The surface this nanobody covered on the addiction module toxin RelE, from Bacteria candidate phyla, combined an exposed strand edge near the N-terminus with neighbouring helices bearing hydrophobic and charged side chains. All structures here, and all gains, losses and ties, were computed rather than measured.

Target: MADWKFIITSEAEADLDKLDEQIRQRILEKLKWFKENFDKIIPIPLGGEWKGFFKLRVGDWRIIYEIEILKKLITIHHIGRRDKIYKE

Starting nanobody: EVQLVESGGGLVQAGGSLRLSCAASGSTSGFYKMGWYRQAPGKQRVVVASIISVDIIYYSNSVKGRFTISRDNAKNTVYLQMNSLKPEDTAVYYCWLPLSLSNQYWGQGTQVTVSS

Numbering runs sequentially along each chain, without an antibody scheme. At the start, the binder's CDR2 lay along target F6 to I8, while CDR1 and CDR3 faced the helices around target D17. Each round was compared with the template, meaning the best design up to that point.

## Round 1: K33H

K33H, in CDR1, came out behind in the prediction. The lysine had formed salt bridges with target E13 and D17, and the variant could not be placed reliably. Histidine is shorter and mostly uncharged, so it probably served that acidic pair poorly.

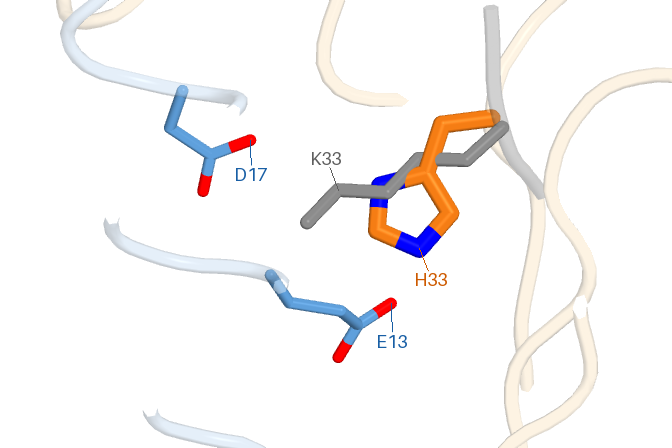
K33H laid onto the earlier pose beside target E13 and D17, with the old side chain gray, the new one orange and target residues blue. These views use one predicted model apiece and draw its polar contacts as dashes; the text follows the consensus of the predictions, so the two can differ.

## Round 2: I52N+Y58I

Together, I52N+Y58I in CDR2 were predicted to impair binding. I52 had grazed target L16 and L28, and Y58 had rested on target S10. No dependable pose emerged, and neither change could be blamed individually.

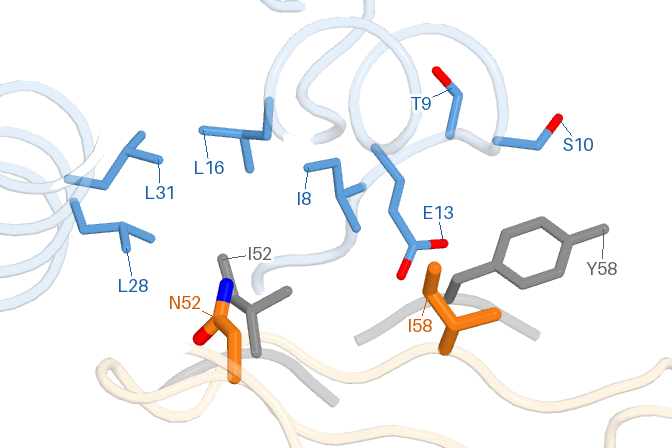
I52N+Y58I near target I8, S10, L16 and L28.

## Round 3: L101A

L101A, in CDR3, left predicted binding about the same. The leucine had leaned on target D17 and K18, whereas alanine made no lasting contact. That packing seemed dispensable at this stage, but the template kept leucine.

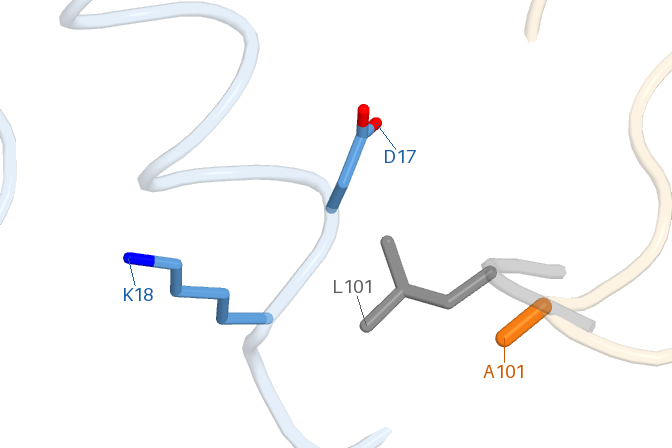
L101A beside target D17 and K18.

## Round 4: P98A

With P98A, in CDR3, the modelled interaction got stronger, and the variant became the template. Neither residue touched the target consistently. Elsewhere, binder I52 gained packing against target I8 and E13, while binder S50 lost its hydrogen bond to E13. Removing proline's backbone constraint may have let the binder settle differently.

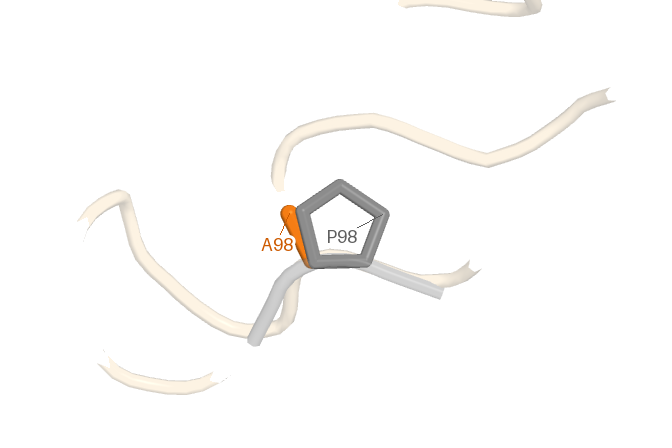
P98A with the old binder laid onto the new pose, and no target residue near enough to draw.

## Round 5: D55G

D55G, in CDR2, made no real difference to the prediction and was not kept. A backbone hydrogen bond to target K35 gave way to glancing contact with F6 and K35, while binder Y32 picked up target L16. Either the bond mattered little or the new packing offset its loss.

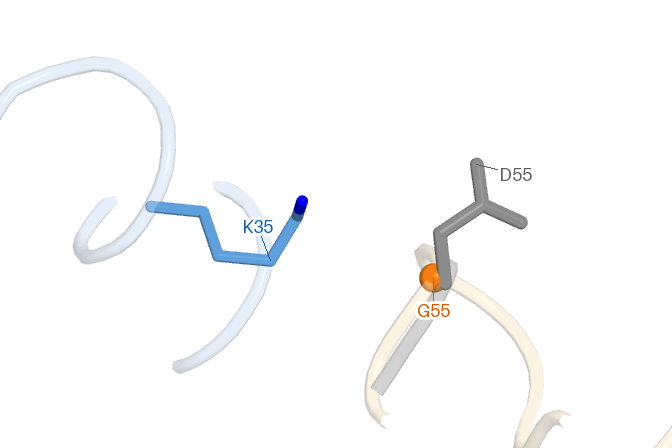
D55G beside target K35.

## Round 6: S53L

The S53L variant was predicted to bind far more weakly. This CDR2 serine had only brushed target L28, and leucine left the binder's placement uncertain. The larger side chain may have crowded the interface or disturbed the loop.

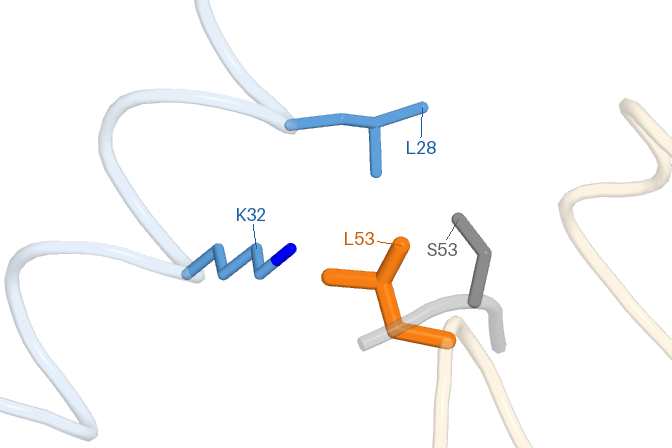
S53L near target L28 and K32.

## Round 7: Y58F+Q104E

Y58F+Q104E came out ahead in the prediction, and both changes entered the template. Phenylalanine covered target I8, T9 and S10 as tyrosine had by then, suggesting the hydroxyl was unnecessary. Position 104, in CDR3, had no persistent contact before or after. Binder Y32 gained target L16, and binder D55 lost its backbone hydrogen bond to target K35. The credit could not be assigned to either change.

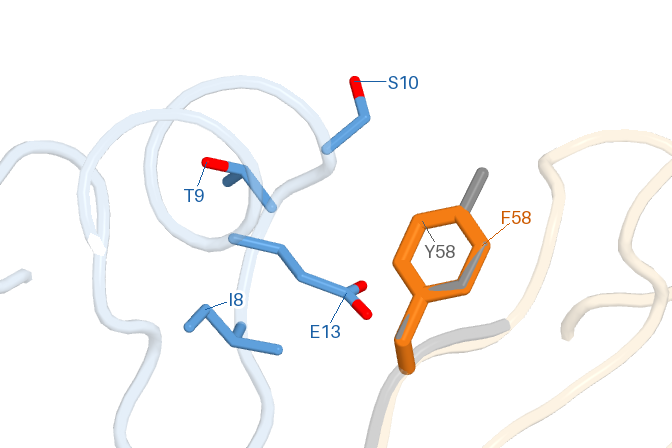
Y58F against target I8, T9, S10 and E13.

## Round 8: L101A

On this template, L101A was predicted to bind worse. Alanine still met target D17, as leucine had, but binder Y32 lost target L16, and binder I52 lost E13 and L16. Given the tie in round 3, leucine's value apparently depended on context, perhaps through steadying the neighbouring loops.

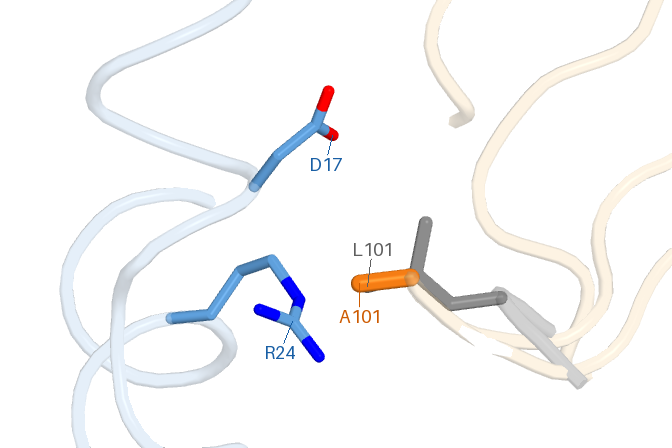
L101A near target D17 and R24.

## Round 9: Y32E

Y32E, in CDR1, weakened the modelled interaction. Tyrosine had lain against target L16, R24 and L28 and hydrogen-bonded to D17. Glutamate formed a salt bridge with R24 and a hydrogen bond to Q25, but sat near the like-charged target E21. Binder L101 gained target R24, while binder I52 lost L16. Repulsion and lost ring packing likely outweighed the new bonds.

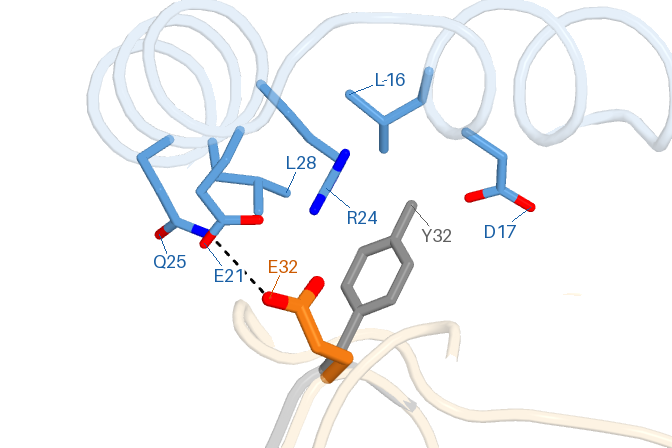
Y32E among target L16, D17, E21, R24, Q25 and L28.

## Round 10: S53V

S53V fell behind the template in the prediction. Valine packed against target L28, which serine had hardly reached, so the contacts did not explain the decline. As with leucine, the loop may have accommodated added bulk poorly.

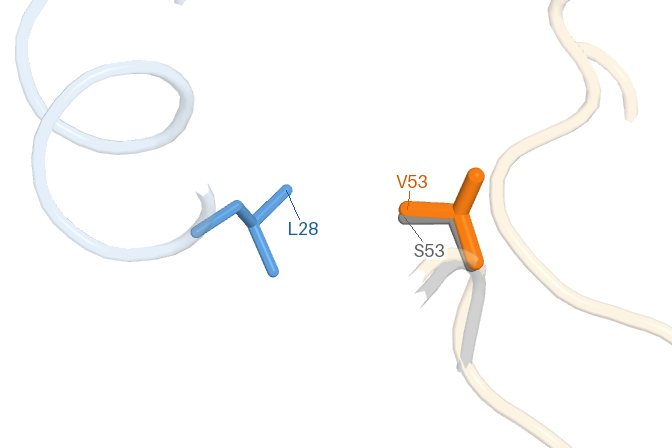
S53V beside target L28.

## Round 11: I56L

Binding was predicted to be weaker with I56L, in CDR2. Isoleucine had nestled among target F6, I7, I8, L31 and K35, of which leucine retained only F6 and I8. Binder Y32 traded packing on target L16 for D17, and binder I52 lost I8 and L16. The side chains are isomers, so this hydrophobic patch seemed sensitive to branching.

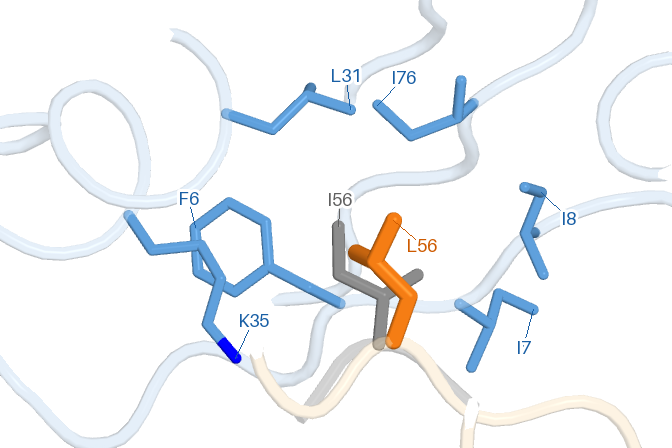
I56L among target F6, I7, I8, L31 and K35.

## Round 12: F58Q

F58Q was predicted to impair binding. The ring had spanned target I8, T9 and S10, but glutamine reached only I8. A flexible polar side chain was probably a poor substitute for that broad, flat face.

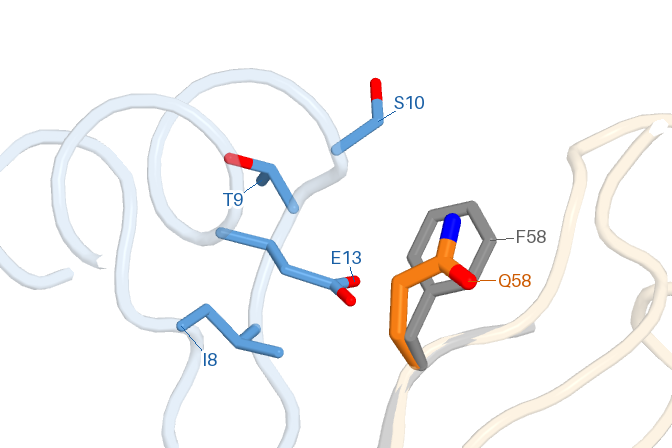
F58Q near target I8, T9, S10 and E13.

## Round 13: I52S

The modelled interaction got much weaker with I52S. Isoleucine had packed against target I8, E13 and L16, and serine held none of them. Binder F58 gained packing on E13 as binder K33 lost it. Serine likely left a gap where nonpolar bulk had bridged strand and helix.

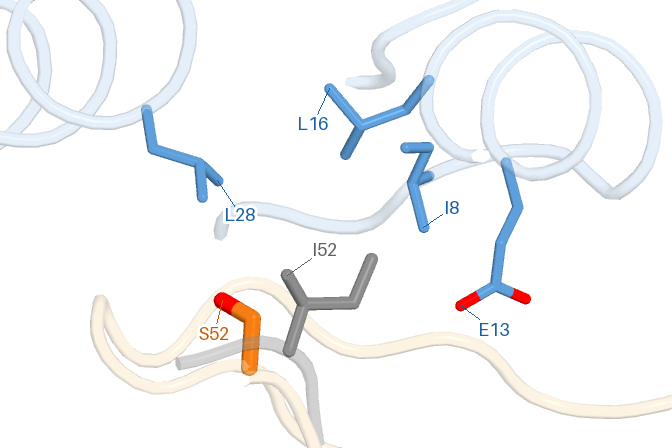
I52S near target I8, E13, L16 and L28.

## Round 14: D55Q

D55Q came out far behind in the prediction. Both residues merely skimmed target F6 and K35, so their own contacts offered no explanation, although binder I52 lost target E13 and L16. Glycine and aspartate both suit tight turns, and glutamine may have distorted this one.

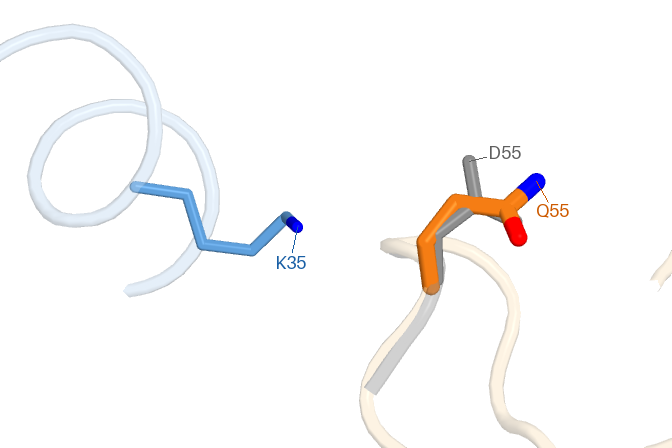
D55Q beside target K35.

## Round 15: I57L

The I57L variant was predicted to bind more tightly and became the template. This CDR2 position kept its backbone-to-backbone hydrogen bonding with target F6 and I8, pairing that needs no particular side chain. The only contact difference was binder I52 losing target L16, leaving the gain unexplained.

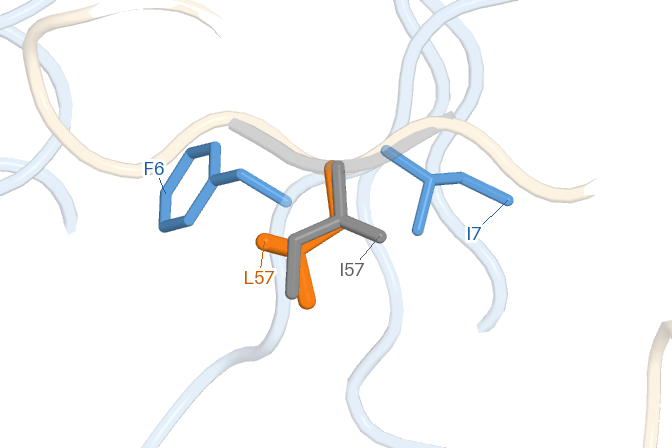
I57L alongside target F6 and I7.

## Round 16: S53Y

For S53Y, the prediction was worse binding. Serine's faint contact with target L28 was replaced by an equally faint one with target K32. The ring gained little packing and, like leucine and valine, may have been awkward for the loop.

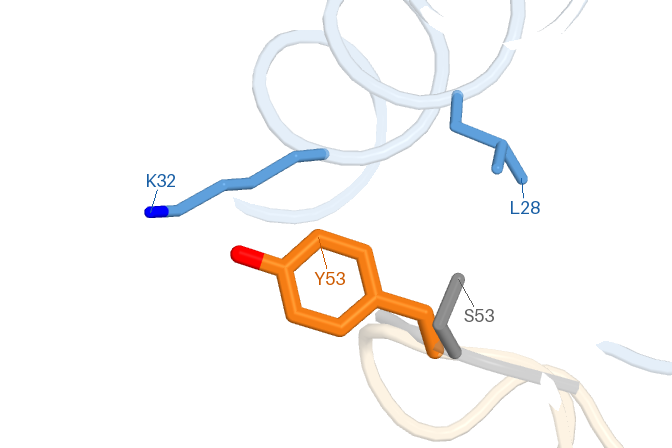
S53Y near target L28 and K32.

## Round 17: F58E

F58E was predicted to bind far worse. The ring's cover over target I8, T9 and S10 was removed, and no trustworthy pose resulted. Glutamine had already fared poorly here, and a negative charge near target E13 may have added to the cost.

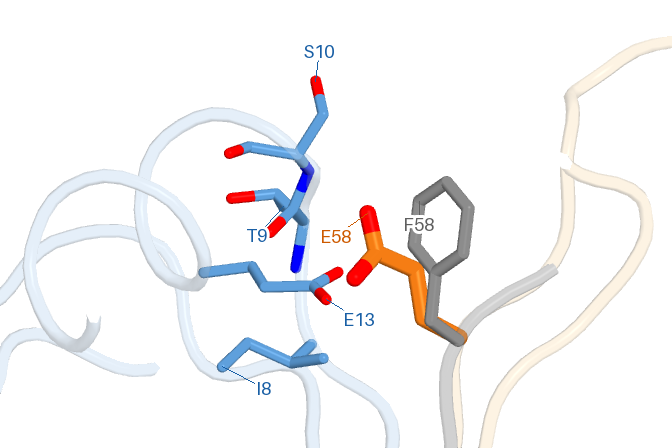
F58E laid onto the earlier pose near target I8, T9, S10 and E13.

## The resulting design

The best design overall was the round 15 template, carrying I57L+Y58F+P98A+Q104E. It was predicted to bind far better than the starting nanobody, with a confidently modelled interface.

Final nanobody: EVQLVESGGGLVQAGGSLRLSCAASGSTSGFYKMGWYRQAPGKQRVVVASIISVDILFYSNSVKGRFTISRDNAKNTVYLQMNSLKPEDTAVYYCWLALSLSNEYWGQGTQVTVSS

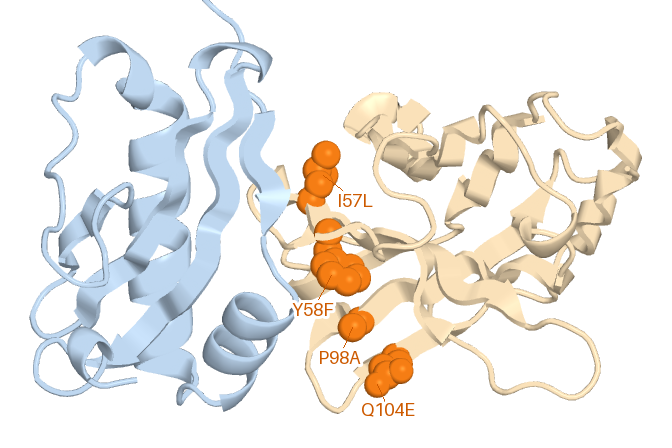
The final complex, with the target pale blue, the binder pale orange and side chains that differ from the start as orange spheres.

## What this target wants

The predictions favored a CDR2 paired with the target's strand edge through the backbone of position 57, preferably leucine. Around it, they favored isoleucine at 56 against target F6, I7, I8 and L31, isoleucine at 52 against I8 and E13, and an aromatic ring at 58 over I8 to S10.

On the helices, they favored binder K33 bridging target E13 and D17, and binder Y32 bonding to D17 while covering R24 and L28. Binder V54, never varied, packed against target K32. In CDR3, alanine beat proline at 98, and leucine was the safer choice at 101.

The models argued against polar replacements at binder 52 or 58, glutamate at 32, histidine at 33, leucine at 56, glutamine at 55, and bulkier substitutes for serine at 53.